# Fitting an antibody to a YtkA-like domain

How does an antibody grip a surface where exposed strand backbone and aromatic rings lie among charged side chains? The backbone needs hydrogen-bond partners, the rings suit nonpolar neighbours, and the charges are costly to take out of water. This site on a YtkA-like domain-containing protein from Actinomycetota poses all these problems together.

Target sequence: MDATLLLSDFAEAVNGKLYVMGGGWNVLFAGGQPVNTSLAILVVVPWDQTNQKHALTIELLTDDGEPVDVGGQQVAVSGDFEVGRPPGVKPGTSMNTPFVWNFNGLVLEPGGYEWKLAIDGEPVTSRAFQVLAAPGAANA

Starting antibody Fv: VH: EVQLVESGGGLVQPGGSLRLSCAASGFTISDYEMHWVRQAPGKGLEWVAYISSSGGSTDYADSVKGRFTISADTSKNTAYLQMNSLRAEDTAVYYCSRKPPFQIIGEPEDYWGQGTLVTVSS VL: DIQMTQSPSSLSASVGDRVTITCRASQALGILFAWYQQKPGKAPKLLIYAVRILQSGVPSRFSGSGSGTDFTLTISSLQPEDFATYYCQSDLRYLTFGQGTKVEIK

In silico complex, binder last:
């Protein structure tokens, strides 16, 4: 099963479509400051895996592969999804489903990070990014 | 306050039928998956069935497929387990539980009913 | 279908002992893994979710670890109230429980 994961400033999934604003960044200049981020995800479900329940997880990891905790809680999402077979679709056609998650008020120290997406316990894709120090108010 | 209350258990003969109810309060069942889990006397936990939050998907443990049917009635905020062709090995305490379809990891939900006993005996 | 195998099926230990229970899954679970405690006559109670995160109100002597297919519950210093049966649980597509580990206090 394949998926695309995109970091963005804002995203929505509406009527089976993704709407993405400010997508494609991989550097944040906000170390130590609260940030809002959106994950825009498109999962491609093979025909033989339609009409069945799948598990999806998303974890925020450091570049060392360690879970990121905020306030003693891991930054992660878990859930289940299922895609049907609309009438008239040719057998063997992969079916797409979009997802969006918003993470508001994250405070991340400067460093390397990675969003890791797994389906049914198997890693599918990931998206690395860096957090740099917030711009200073005064330059020497 | 979230509550789940199972009812409808009792003594039934092999080959008989029984319908269990899981009455929910403090939430709307169509927002959650609903699960039945059973525990035979002195034995471990066995997942039995689930129904999706939309009510469109169901699945069953192999031991009960073709004999049990899970359903939900949103107007009564109640999930049901219709049990047919009951066997002695179906004797157990039956629990219902809810699960949100998606969550950002934080404090997870752990809501179970008190259980209802089903005894299948001649 | 996923199979969950716990070890040991039962154990006896003294108050203050370190207790370790293991669980092996037939396929990788990622973070879709939890531990439950059940005392006689009670419904199961969630202890640990997402492999390592303690449920609210669970004492810090409990910890979870593992990855892939192999998971561990540790009680660092066993207390009399920890007498119970412990179940591992997978949340891949549907709930799958291990067969349980009964912990008895000597």

Residues are numbered sequentially along each chain, without an antibody numbering scheme. The structures and binding effects, however plausible, are computed rather than measured.

## 1. Histidine at heavy 57

The first design puts histidine in place of heavy Ser57, a CDR-H2 residue that hydrogen-bonds to the target's Glu82. It is a poorer predicted binder than the starting antibody. No reliable bound structure emerges, so it is only a guess that the ring fits badly where a small hydroxyl sat.

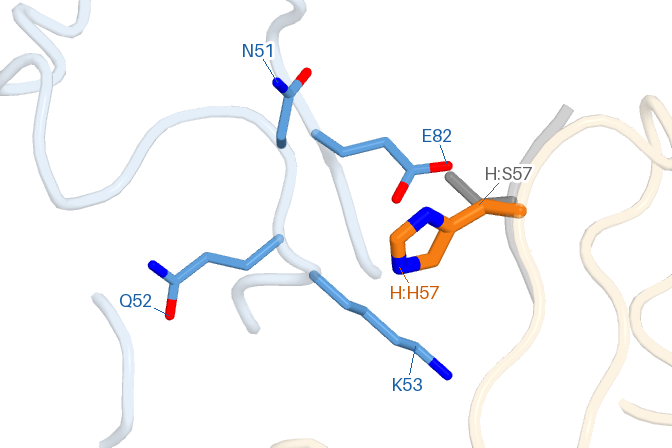
Histidine (orange) replaces heavy Ser57 (gray), with target residues including Lys53 and Glu82 in blue. Only one of the repeated predictions is pictured each time, with dashes for its possible hydrogen bonds; a bond that most other predictions lack is treated as absent in the text.

## 2. Valine at heavy 105

In CDR-H3, heavy Ile105 makes a backbone hydrogen bond with target Ala76 and rests against Ala76 and Val77. Valine in its place ranks worse. The new geometry is uncertain, but a side chain one carbon shorter may cover the strand less well.

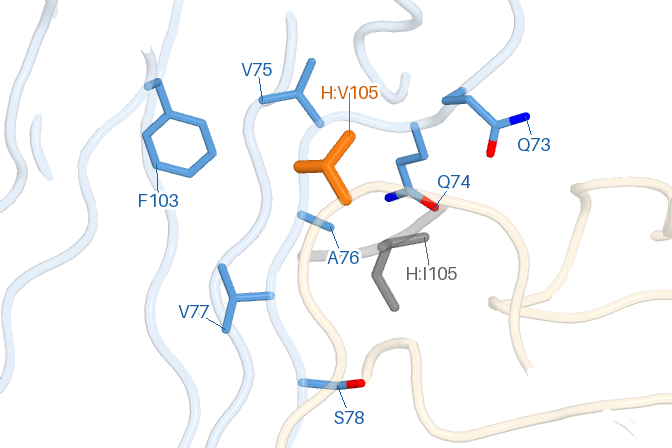
Valine replaces heavy Ile105 near target Ala76, Val77 and Ser78.

## 3. Asparagine at light 92

Next comes asparagine in place of light Leu92, a CDR-L3 residue lying against target Asp120. This is predicted to impair binding severely. The complex cannot be modelled with confidence, though losing leucine's nonpolar surface is a plausible cause.

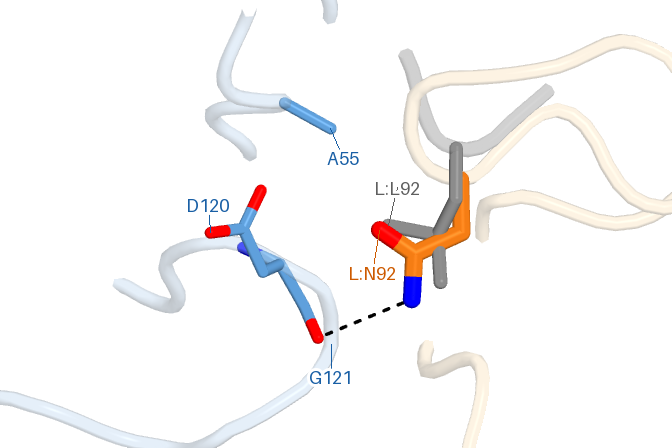
Asparagine replaces light Leu92 near target Ala55, Asp120 and Gly121.

## 4. Aspartate at heavy 57

This design has aspartate in place of heavy Ser57, the hydrogen-bond partner of target Glu82. It ranks worse, and its binding arrangement is unresolved. The two acids may repel, but histidine also does poorly here, so the common cause may be the loss of serine's compact hydroxyl.

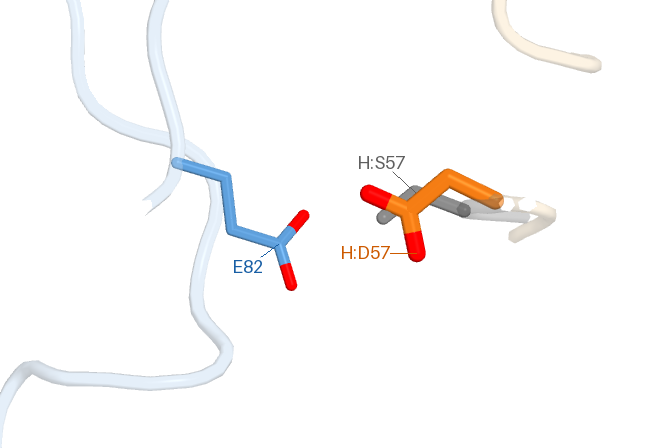
Aspartate replaces heavy Ser57 near target Glu82.

## 5. Phenylalanine at light 93

Light Arg93, in CDR-L3, forms a salt bridge with target Asp120, touches target Lys53 and His54, and has a backbone hydrogen bond with that lysine. Phenylalanine in its place gives a poorer predicted binder. Its contacts cannot be read reliably, but an uncharged ring cannot make the salt bridge, which may explain the decline.

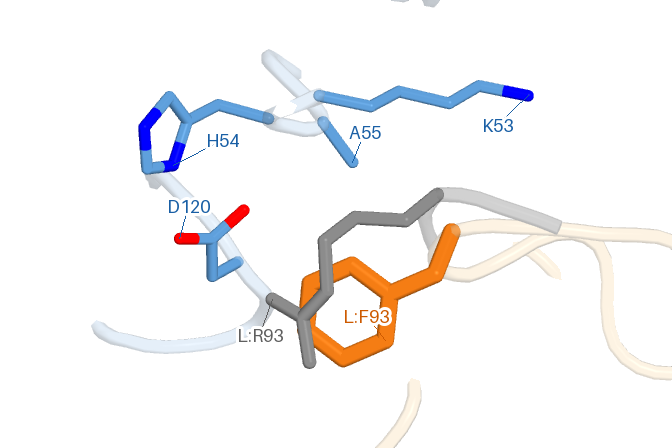
Phenylalanine replaces light Arg93 near target Lys53, His54 and Asp120.

## 6. Leucine at light 31

Here leucine stands in place of light Ile31, which presses on target Thr57 and Glu59 from CDR-L1. The design ranks far worse and yields no trustworthy structure. Since the two residues are isomers, shape is the likely issue: isoleucine branches closer to the backbone.

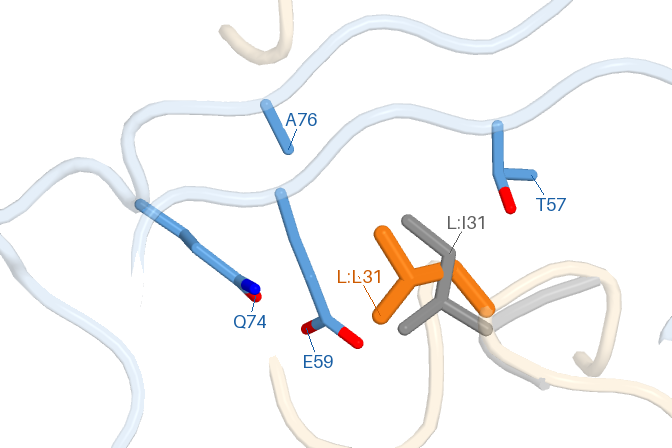
Leucine replaces light Ile31 near target Thr57 and Glu59.

## 7. Asparagine at light 53

Light Ile53, in CDR-L2, leans on target Gln74. Asparagine in its place is predicted to improve binding greatly. The contact becomes a hydrogen bond to Gln74, suggesting that this polar loop residue prefers a fellow amide to a hydrocarbon. This becomes the best design so far, and the replacement carries forward.

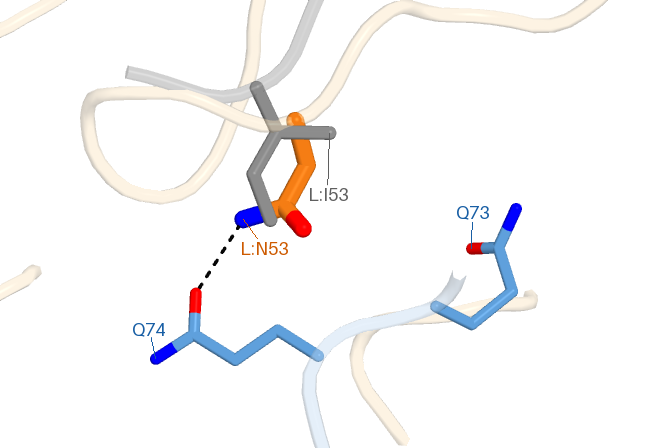
Asparagine replaces light Ile53 near target Gln73 and Gln74.

## 8. Arginine at light 30

Arginine goes in place of light Gly30, a CDR-L1 residue that only grazes target Gly121. The result is a better predicted binder. Arginine forms a salt bridge with target Glu59 and lies against target Ala118 and Gly121, while heavy Ile104 gains contact with target Trp101. These gains apparently outweigh the nearby positive charge of target Lys116. The arginine is kept alongside light Asn53.

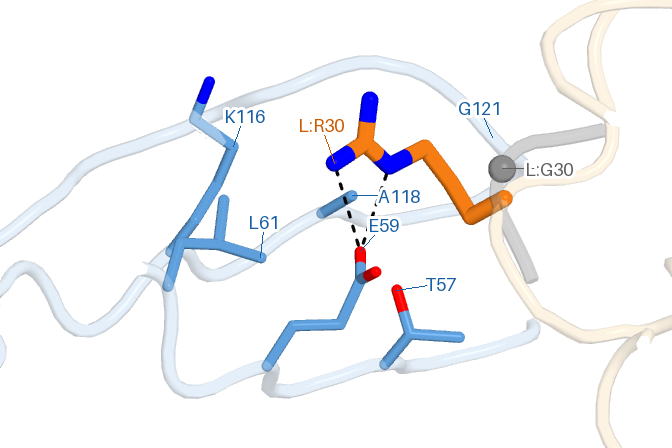
Arginine replaces light Gly30 near target Glu59, Lys116, Ala118 and Gly121.

## 9. Proline at light 32

Also in CDR-L1, light Leu32 sits against target Thr57. With proline in its place, the design ranks far worse than the best design so far. Proline scarcely reaches Thr57, and light Arg30 loses its packing on target Ala118 and Gly121. The rigid ring may distort the loop, and new light-chain packing on target Glu59 and Ala55 evidently does not compensate.

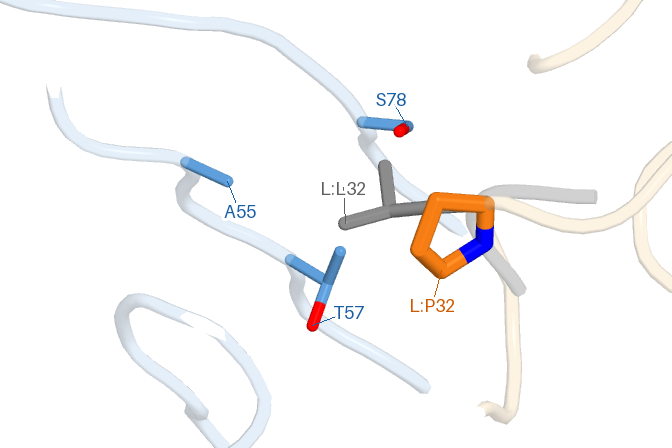
Proline replaces light Leu32 near target Ala55, Thr57 and Ser78.

## 10. Aspartate at light 94

This design puts aspartate in place of light Tyr94, a CDR-L3 residue with no consistent target contact. Predicted binding is essentially unchanged. Aspartate finds no lasting partner either, which probably explains why so different a side chain matters so little. Tyrosine stays.

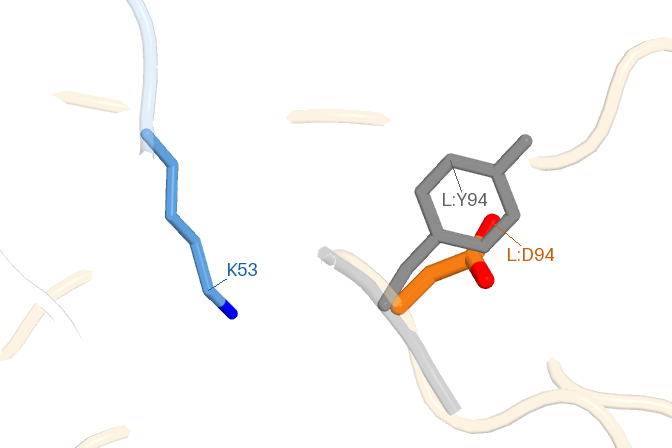
Aspartate replaces light Tyr94, shown with target Lys53.

## 11. Tyrosine at light 92

Tyrosine now goes in place of light Leu92, the neighbour of target Asp120. The replacement is predicted to impair binding. The ring keeps that contact and also reaches target Ala55, so contacts alone do not explain the loss. Given the asparagine result, this position may prefer a medium-sized nonpolar side chain.

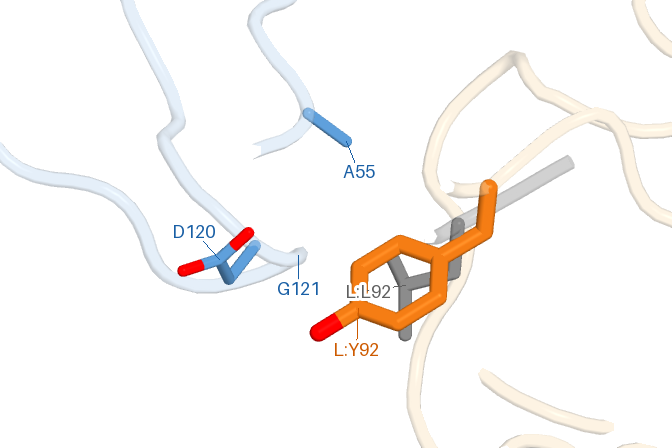
Tyrosine replaces light Leu92 near target Ala55, Asp120 and Gly121.

## 12. Histidine at light 52

In the best design so far, light Arg52 of CDR-L2 rests on target Pro67, forms a salt bridge with target Asp69 and hydrogen-bonds to target Gln74. Histidine in its place ranks worse. It touches Pro67 and Gln74 but makes neither polar interaction, probably because it is shorter and mostly uncharged.

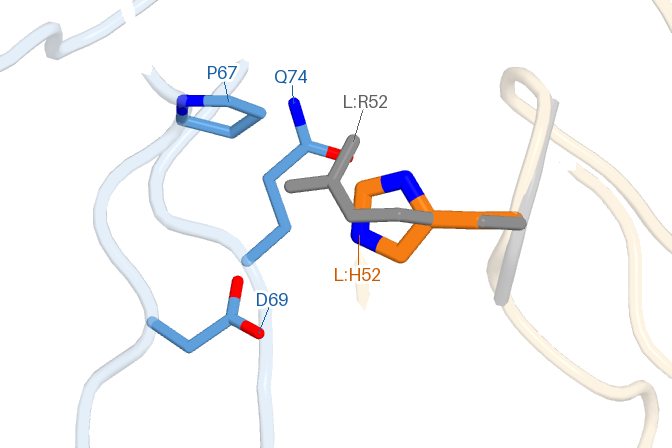
Histidine replaces light Arg52 near target Pro67, Asp69 and Gln74.

## 13. Leucine at heavy 102

Heavy Phe102, in CDR-H3, nestles among the target's Leu56, Gly79, Asp80, Phe81, Phe99 and Trp101. Leucine in its place makes a far better predicted binder and is carried forward.

Leucine trades target Phe81 for Ser78 and keeps the other neighbours. Heavy Ile104 gains packing on target Phe103, and heavy Ile105 on target Val77, although heavy Pro101 loses its backbone hydrogen bond with target Asp80. The smaller side chain may let the loop settle more snugly onto this hydrophobic patch.

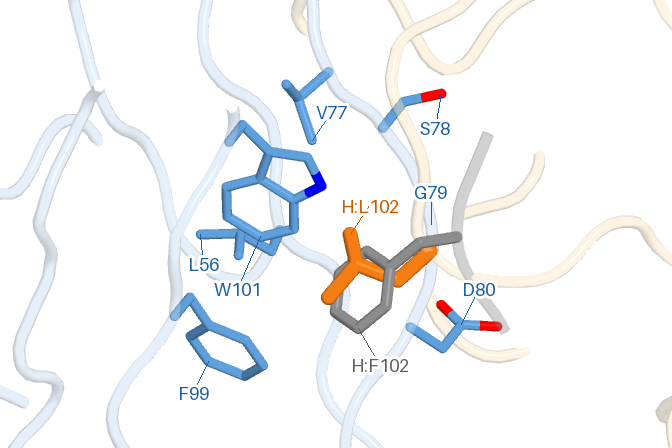
Leucine replaces heavy Phe102 near target Leu56, Ser78, Phe99 and Trp101.

## 14. Phenylalanine at heavy 103

Heavy Gln103, also in CDR-H3, pairs backbone to backbone with target Ser78. Phenylalanine in its place ranks worse, so glutamine stays. The backbone bond survives, but heavy Leu102 loses contact with Ser78, hinting that the bulky ring shifts its neighbour.

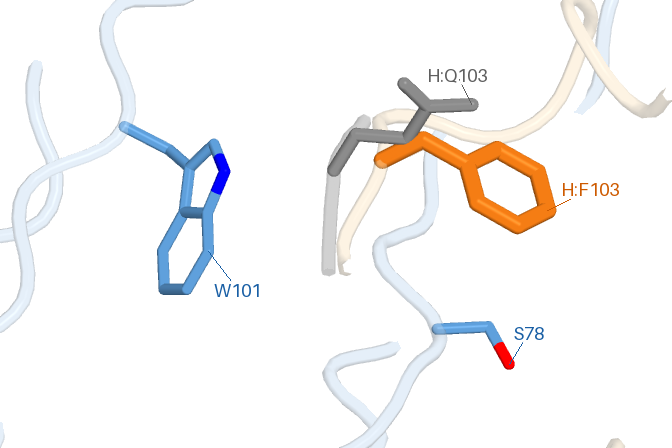
Phenylalanine replaces heavy Gln103 near target Ser78 and Trp101.

## What this target wants

The best design overall is design 13, which combines light Asn53, light Arg30 and heavy Leu102. It is a far better predicted binder than the starting antibody, and its interface is modelled with confidence.

Its sequence: VH: EVQLVESGGGLVQPGGSLRLSCAASGFTISDYEMHWVRQAPGKGLEWVAYISSSGGSTDYADSVKGRFTISADTSKNTAYLQMNSLRAEDTAVYYCSRKPPLQIIGEPEDYWGQGTLVTVSS VL: DIQMTQSPSSLSASVGDRVTITCRASQALRILFAWYQQKPGKAPKLLIYAVRNLQSGVPSRFSGSGSGTDFTLTISSLQPEDFATYYCQSDLRYLTFGQGTKVEIK

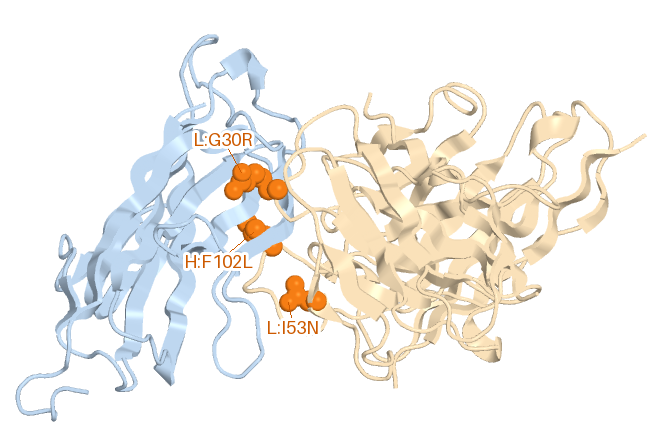
The final complex, with the target pale blue, the antibody pale orange and the replaced side chains as orange spheres.

The predictions favor a CDR-H3 whose backbone, at heavy 103 and 105, pairs with target Ser78 and Ala76. Aliphatic side chains cover the adjoining hydrophobic patch: leucine at heavy 102 and isoleucine at heavy 104 and 105. On the light chain, Ile31, Leu32 and Leu92 supply packing that appears sensitive to shape.

Around this core, the predictions favor matched polar partners. Arginines at light 30 and 52 meet target Glu59 and Asp69, asparagine at light 53 meets target Gln74, and serine at heavy 57 meets target Glu82. Arginine is also preferred to phenylalanine at light 93, although only its backbone hydrogen bond with target Lys53 remains in the final model. Heavy Glu33 and Lys99 form salt bridges with target Lys53 and Asp80, but no replacement tests them.

The predictions argue against aromatic rings at heavy 102, heavy 103 and light 92, proline at light 32, a shorter side chain at heavy 105, and giving up the polar pairings tested here. Even a swap as mild as leucine for light Ile31 can carry a large predicted cost.